Recognition of a bacterial ribbon-helix-helix protein by a minibinder

A valine on one of the target's helices lay at the heart of the site, surrounded by aromatic and aliphatic side chains of the binder. The target was a bacterial ribbon-helix-helix domain-containing protein, and the starting design was a helical minibinder of 93 residues. All structures and outcomes here were computed rather than measured, and real binding may differ.

Target sequence: MDEKVTESATPKKESPCKVIKRSVKIAGHATSVTMERAFWETLERIAAQDGVSVSSQIAAVDGANKGKCSLSAALRVYILMRVR

Starting binder: SSEESFEELKEFLKEYPPEVAEEALKKLEIIKNMGFSEESKIIIMYFIVITTLGQNKDEKGFEEAMERVKNGEYKKASFEEVLEIQKKLDELQ

In silico complex, binder last:
Amino acid sequence: MDEKVTESATPKKESPCKVIKRSVKIAGHATSVTMERAFWETLERIAAQDGVSVSSQIAAVDGANKGKCSLSAALRVYILMRVR
Amino acid sequence: SSEESFEELKEFLKEYPPEVAEEALKKLEIIKNMGFSEESKIIIMYFIVITTLGQNKDEKGFEEAMERVKNGEYKKASFEEVLEIQKKLDELQ
Repeated sequence: MDEKVTESATPKKESPCKVIKRSVKIAGHATSVTMERAFWETLERIAAQDGVSVSSQIAAVDGANKGKCSLSAALRVYILMRVR
Repeated sequence: SSEESFEELKEFLKEYPPEVAEEALKKLEIIKNMGFSEESKIIIMYFIVITTLGQNKDEKGFEEAMERVKNGEYKKASFEEVLEIQKKLDELQ
């Protein structure tokens, strides 16, 4: 009898360092982005604050990055600059 | 200043395994000596520490470093300049 696990879909603490890969659509093309959970959660909060979707925010960062760094690195940098 | 932030991050890293701390400090020293704005150098220094701790699954250190960025005074860092610093760092590796 396992009472803790089934109440809500997998209710356990998740590491802020857990690397999560998500597929996002940018300009009609699927693009894979990999970031730690803490960065994903922060990006979602920023997008909500700005009134845009996460995909829209990622597309804006991608456009500003212009291939200088990987998209994941550019996103992490962007997120850090927004939280200050 | 970036020198002050370097010393603060060096002190912060003493709480973590030496092999983790040494990796980060090598990169911070390189960044400290670059000819970019102080605020952009400081942000990328925090980026390096945060990603290093995350890659080493040090959850406490990762969260503390994120909080320091949130509470810091790095308002004039340029996103484009920070990306350029990261690009140059990648080229040296």

Each variant was made by substitution in the best binder so far, called the incumbent, and was compared with it.

1. The first variant carried arginine in place of Lys57 and tyrosine in place of Phe62. The lysine, in a loop, had grazed target Cys17, while the phenylalanine on helix 4 had rested against target Pro16, Cys17, Glu36, Ala38 and Phe39. The variant scored far below the incumbent. No reliable complex emerged. A hydroxyl may have been hard to accommodate around the enclosed ring, although this pair could not separate the two effects.

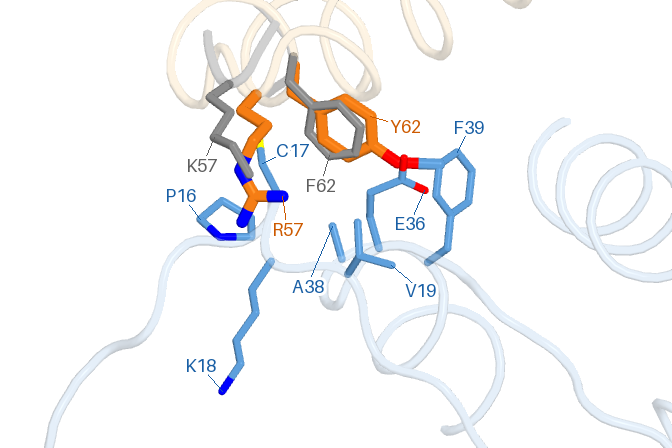
Tyrosine in place of Phe62 and arginine in place of Lys57 near target Pro16, Cys17, Glu36 and Phe39, with old side chains gray, new ones orange and target residues blue. Each close-up shows one of several predicted models, with close polar atoms joined by dashes; only those that persist from model to model count as bonds in the text.

2. Tryptophan was tried in place of Phe47, whose ring extended from helix 3 onto target Arg76, Val77 and Leu80. The substitution was predicted to impair binding. The binder's placement became uncertain, perhaps because the fused rings of tryptophan needed more room than this helical surface offered.

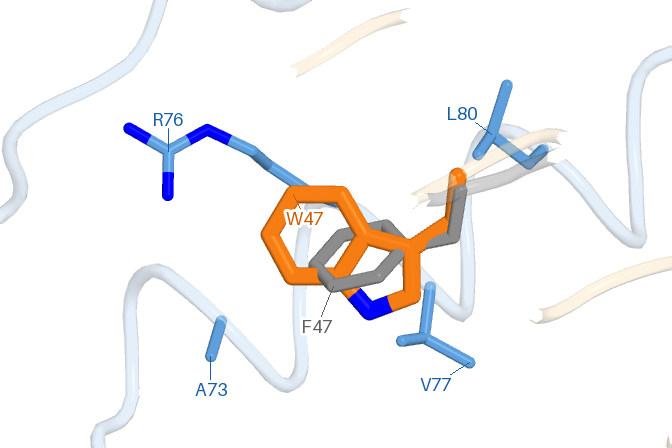
Tryptophan in place of Phe47, beside target Ala73, Arg76, Val77 and Leu80.

3. Two loop positions changed together, with alanine in place of Lys57 and leucine in place of Tyr74. The old residues had only brushed target Cys17 and Arg84, respectively. This variant scored far below the incumbent and could not be positioned with confidence. Such faint contacts did not explain so large a loss.

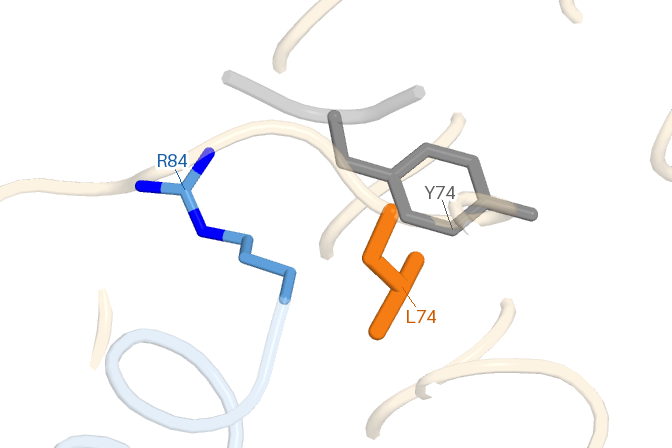
Leucine in place of Tyr74 near target Arg84, superimposed on the incumbent's pose.

4. Leucine stood in place of Phe79 on helix 5, where the ring had lain among target Val61, Ala64, Val77, Tyr78 and Met81. Binding was predicted to be severely impaired, and no dependable arrangement was found. Since leucine is also nonpolar, the result suggested that this patch needed the breadth and flatness of an aromatic ring.

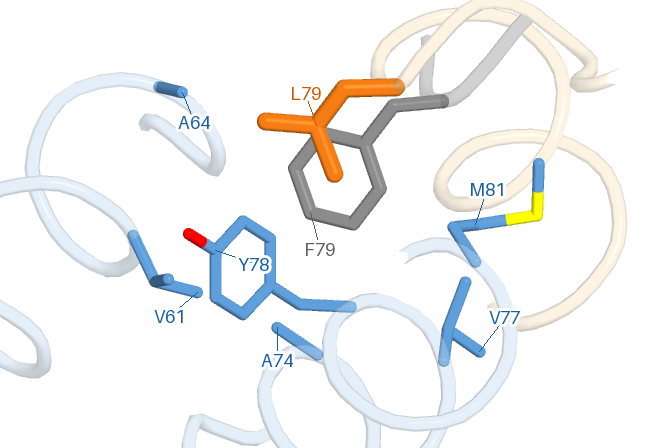
Leucine in place of Phe79, among target Val61, Ala64, Val77, Tyr78 and Met81.

5. Isoleucine in place of Phe79 was combined with isoleucine in place of Val82. The valine, one turn farther along helix 5, had shared target Val77 and Met81 with the phenylalanine. The pair scored far below the incumbent, leaving the new contacts unresolved. Loss of the ring was again a plausible cause, though the extra carbon at position 82 might also have crowded the interface.

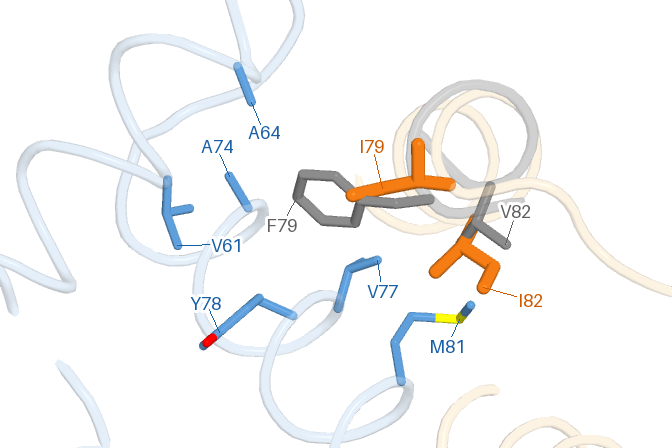
Isoleucines in place of Phe79 and Val82, facing target Val61, Val77, Tyr78 and Met81.

6. The next variant had valine in place of Lys57, which had skimmed target Cys17, and tyrosine in place of Lys70, which had leaned from helix 4 onto target Val83. Together they were predicted to impair binding greatly. The modelled complex was too uncertain to interpret. Both substitutions exchanged a flexible, charged side chain for a stiffer, neutral one, and either could have been responsible.

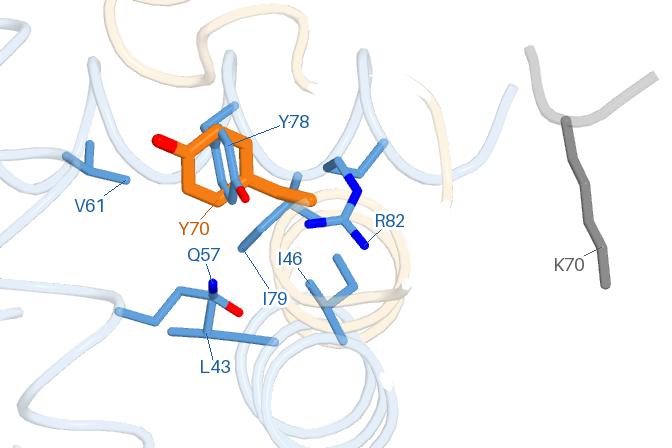
Tyrosine in place of Lys70, overlaid on the incumbent's pose, with target Leu43, Ile46, Tyr78, Ile79 and Arg82.

7. Tyrosine in place of Phe47 came with serine in place of Phe79. The first ring had met target Arg76, Val77 and Leu80, and the second had covered the target patch around Tyr78 and Met81. The variant scored far below the incumbent, with no trustworthy binding geometry. A small, polar serine would probably have left that patch poorly covered, in keeping with the earlier losses at position 79, but its effect was not isolated.

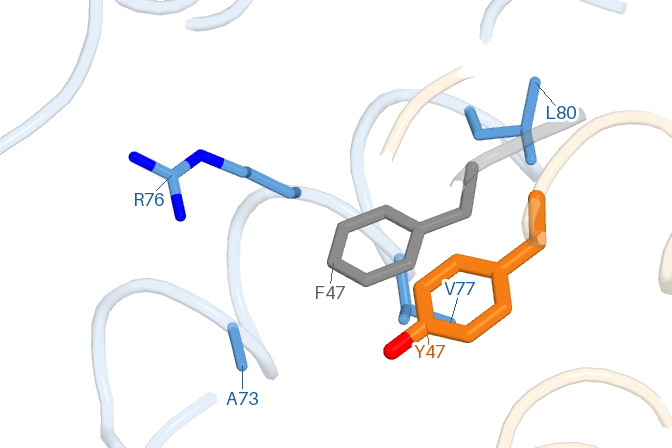
Tyrosine in place of Phe47, next to target Ala73, Arg76, Val77 and Leu80.

8. Aspartate was introduced in place of Glu63, which had touched target Pro16, along with tyrosine in place of Leu83, which had reached from helix 5 to target Asn65, Cys69, Ala74 and Val77. The result scored below the incumbent. The shorter aspartate scarcely reached Pro16, and the tyrosine kept only Ala74 and Val77. Binder Ala77 settled against target Met81, but binder Phe79 lost target Ala64 and Val77, and the salt bridge from binder Glu84 to target Lys68 disappeared. The bulky tyrosine may have displaced helix 5, although the aspartate could also have contributed.

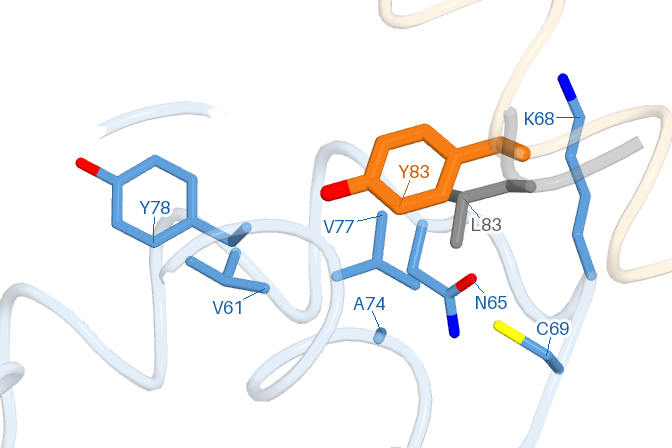
Tyrosine in place of Leu83, with target Asn65, Lys68, Cys69, Ala74 and Val77.

9. Valine in place of Asp58 accompanied arginine in place of Gln86. The loop aspartate had made marginal contact with target Cys17, and the glutamine on helix 5 had lain against target Cys69. A large impairment of binding was predicted, and the binder's position was left in doubt. Arginine near target Lys68 might have been repelled, or removing the aspartate might have destabilized the start of helix 4.

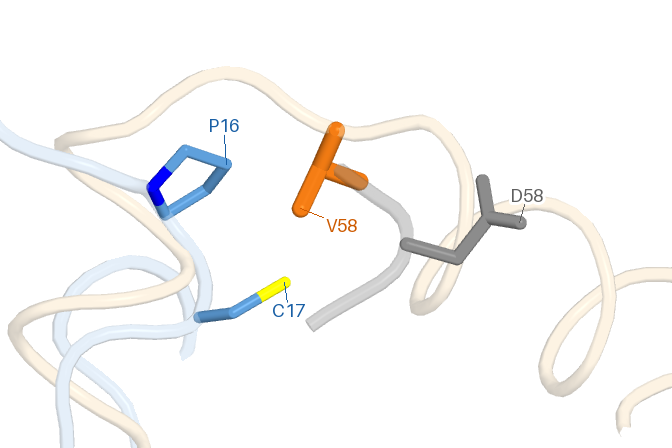
Valine in place of Asp58 near target Pro16 and Cys17, superimposed on the incumbent's pose.

10. This variant placed phenylalanine in place of Lys70, the neighbor of target Val83, and glutamine in place of Ala77, a loop residue just within reach of target Met81. It scored far below the incumbent and yielded no credible complex. An aromatic residue at position 70 had now featured in two losses, but never alone, so the cause remained open.

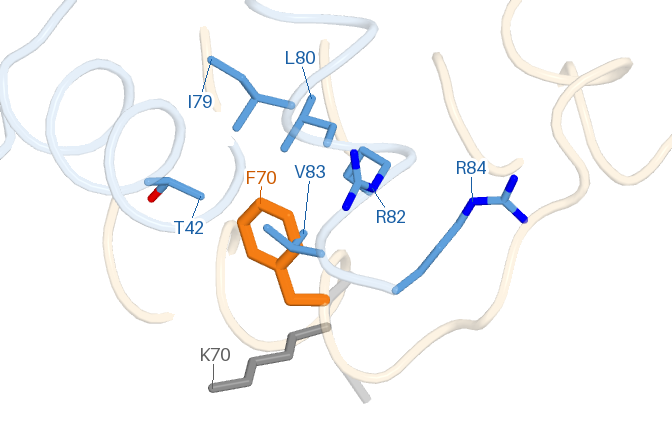
Phenylalanine in place of Lys70, overlaid on the incumbent's pose, near target Thr42, Leu80, Val83 and Arg84.

11. Methionine in place of Ala77 was the sole substitution, at the same glancing contact with target Met81. It was predicted to impair binding sharply. No new contacts could be assigned reliably, and the slight original one did not account for the result. The loop may have had room for only a small side chain.

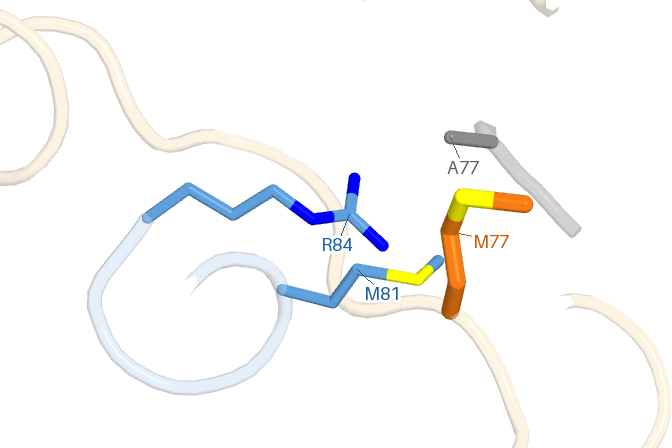
Methionine in place of Ala77 near target Met81 and Arg84, shown in the incumbent's pose.

12. Tyrosine in place of Phe47 was tested alone, where the ring had rested on target Arg76, Val77 and Leu80. The variant scored far above the incumbent and succeeded it, so Tyr47 was carried forward. The new ring touched the same target residues, leaving the gain unexplained by contacts. Tyrosine, unlike tryptophan, preserved the shape of the original ring, and its hydroxyl may have suited the polar surroundings of Arg76. By inference, serine at position 79 had been the liability in variant 7.

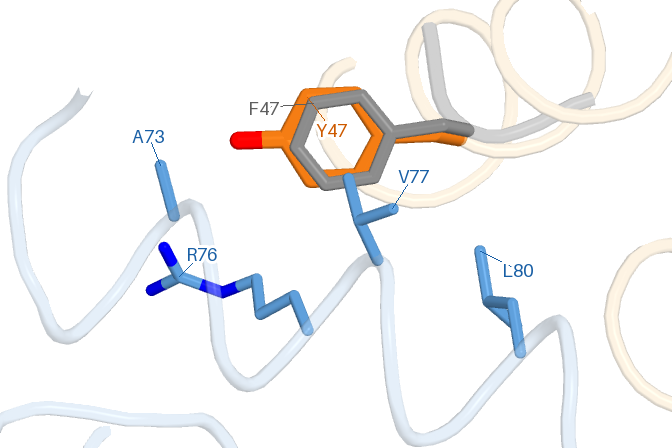
Tyrosine in place of Phe47, against target Ala73, Arg76, Val77 and Leu80.

13. On helix 5, aspartate in place of Glu84 was paired with glutamate in place of Gln86. The old glutamate had formed a salt bridge with target Lys68, and the glutamine had touched target Cys69. The pair was predicted to improve binding, and both substitutions entered the new incumbent. Binder Asp84 kept the bridge and also nestled against Lys68, while Glu86 stayed on Cys69. Elsewhere, target Arg84 gained contact with binder Val69 and Glu39, including a salt bridge to the latter. Closer packing and added negative charge near the lysine may have helped, but neither substitution could be credited alone.

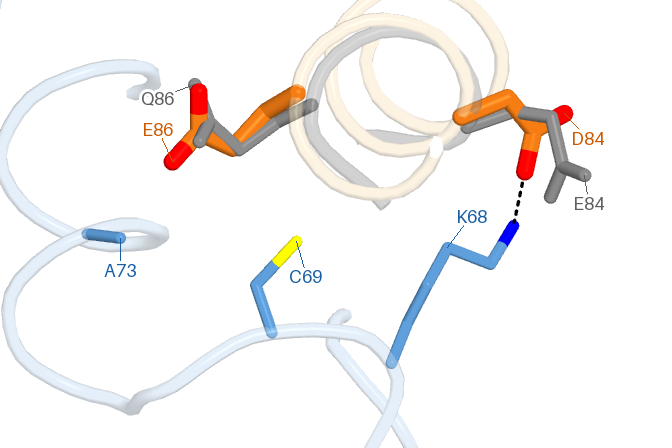
Aspartate in place of Glu84 and glutamate in place of Gln86, beside target Lys68, Cys69 and Ala73.

14. Proline was put in place of Glu59 at the start of helix 4, where the glutamate had touched target Ser15 and Pro16 and formed a hydrogen bond to the serine. This variant scored far below the incumbent. The proline lay against target Pro16 and Cys17, but the hydrogen bond was gone, as were the contacts of binder Glu39 and Val69 with target Arg84. Losing the polar link to this target loop may have shifted the binder enough to disturb a distant edge.

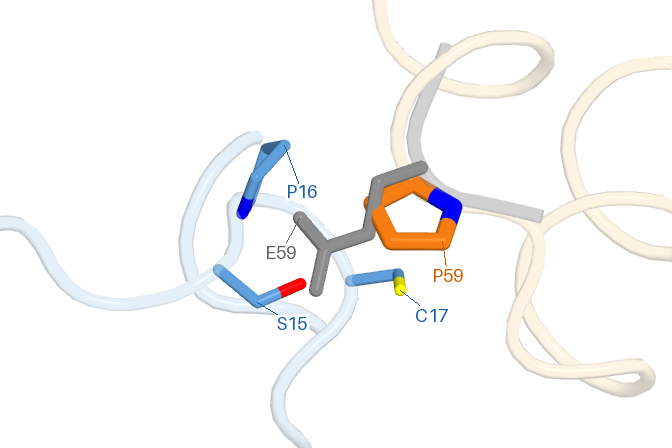
Proline in place of Glu59, beside target Ser15, Pro16 and Cys17.

15. Tyrosine in place of Phe62 returned as a single substitution, amid target Pro16, Cys17, Glu36, Ala38 and Phe39. Predicted binding was greatly impaired, and no convincing placement remained. The added hydroxyl was thus enough to cause a loss like that of variant 1, probably through crowding or burial without a suitable partner. The same chemical change had opposite effects at binder positions 47 and 62.

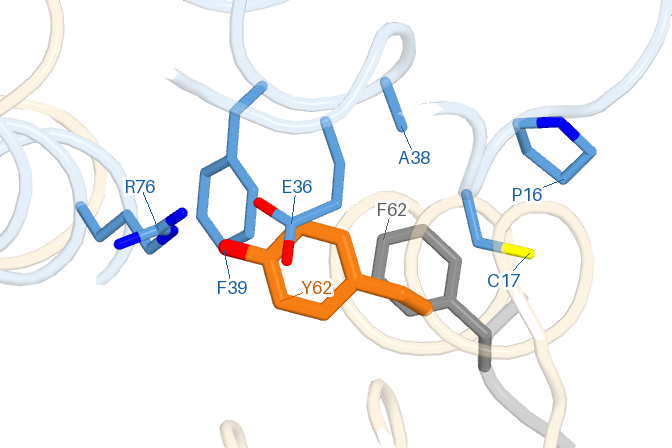
Tyrosine in place of Phe62, overlaid on the incumbent's pose, among target Pro16, Cys17, Glu36, Ala38 and Phe39.

16. Isoleucine in place of Phe79 was joined by isoleucine in place of Leu83. In the incumbent, the ring had contacted target Ala64, Ala74, Val77, Tyr78 and Met81, and the leucine had contacted target Asn65, Cys69, Ala74 and Val77. The variant scored far below the incumbent, and its interface could not be defined. As in every variant altered at position 79, the missing ring was a likely cause, and two side chains branched close to the backbone may also have weakened the helix.

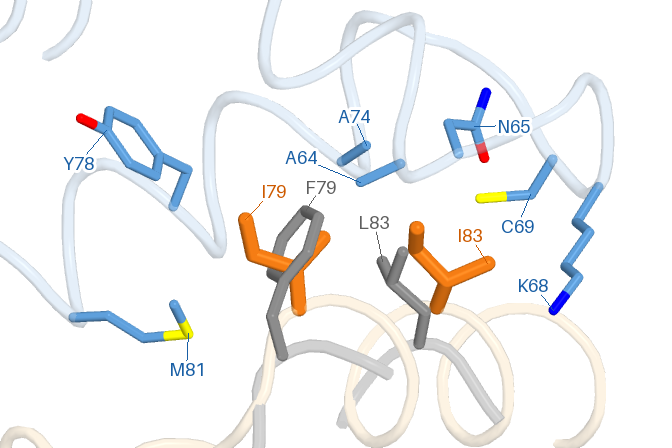
Isoleucines in place of Phe79 and Leu83, with target Ala64, Asn65, Cys69, Ala74, Tyr78 and Met81.

The best design overall was variant 13, with tyrosine in place of Phe47, aspartate in place of Glu84 and glutamate in place of Gln86. It scored far above the starting design, and its interface was predicted with confidence.

Final binder: SSEESFEELKEFLKEYPPEVAEEALKKLEIIKNMGFSEESKIIIMYYIVITTLGQNKDEKGFEEAMERVKNGEYKKASFEEVLDIEKKLDELQ

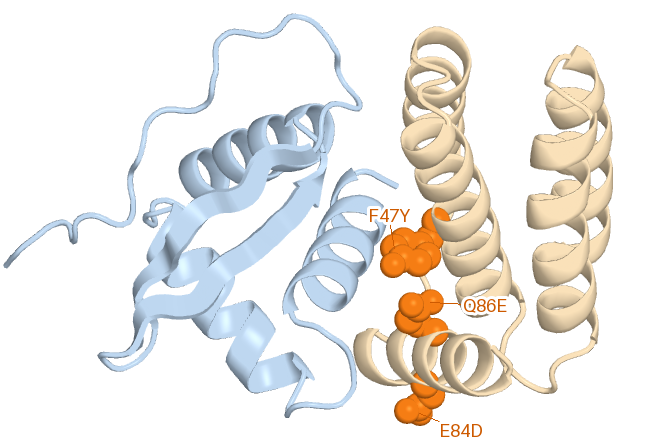
The final complex, with the target pale blue, the binder pale orange and the side chains that differ from the start as orange spheres.

The predictions favored a binder whose aromatic residues were each matched to their surroundings: tyrosine at 47 over target Arg76, Val77 and Leu80, phenylalanine at 62 between target Pro16 and Phe39, and phenylalanine at 79 against target Val77, Tyr78 and Met81. Binder Ile50, Met66, Val82 and Leu83 completed the nonpolar core. Around it, they favored glutamate at 59 for its hydrogen bond to target Ser15, and the acidic pair Asp84 and Glu86 beside target Lys68 and Cys69. Binder Glu80 and Glu39 supplied further modelled salt bridges to target Lys68 and Arg84, respectively.

On the evidence of single substitutions, the predictions disfavored tryptophan at binder position 47, proline at 59, tyrosine at 62, methionine at 77 and leucine at 79. With less certainty, because these came only in pairs, they also disfavored aromatic residues at 70 and 83, arginine at 86, and the loop substitutions tried at 57, 58 and 74.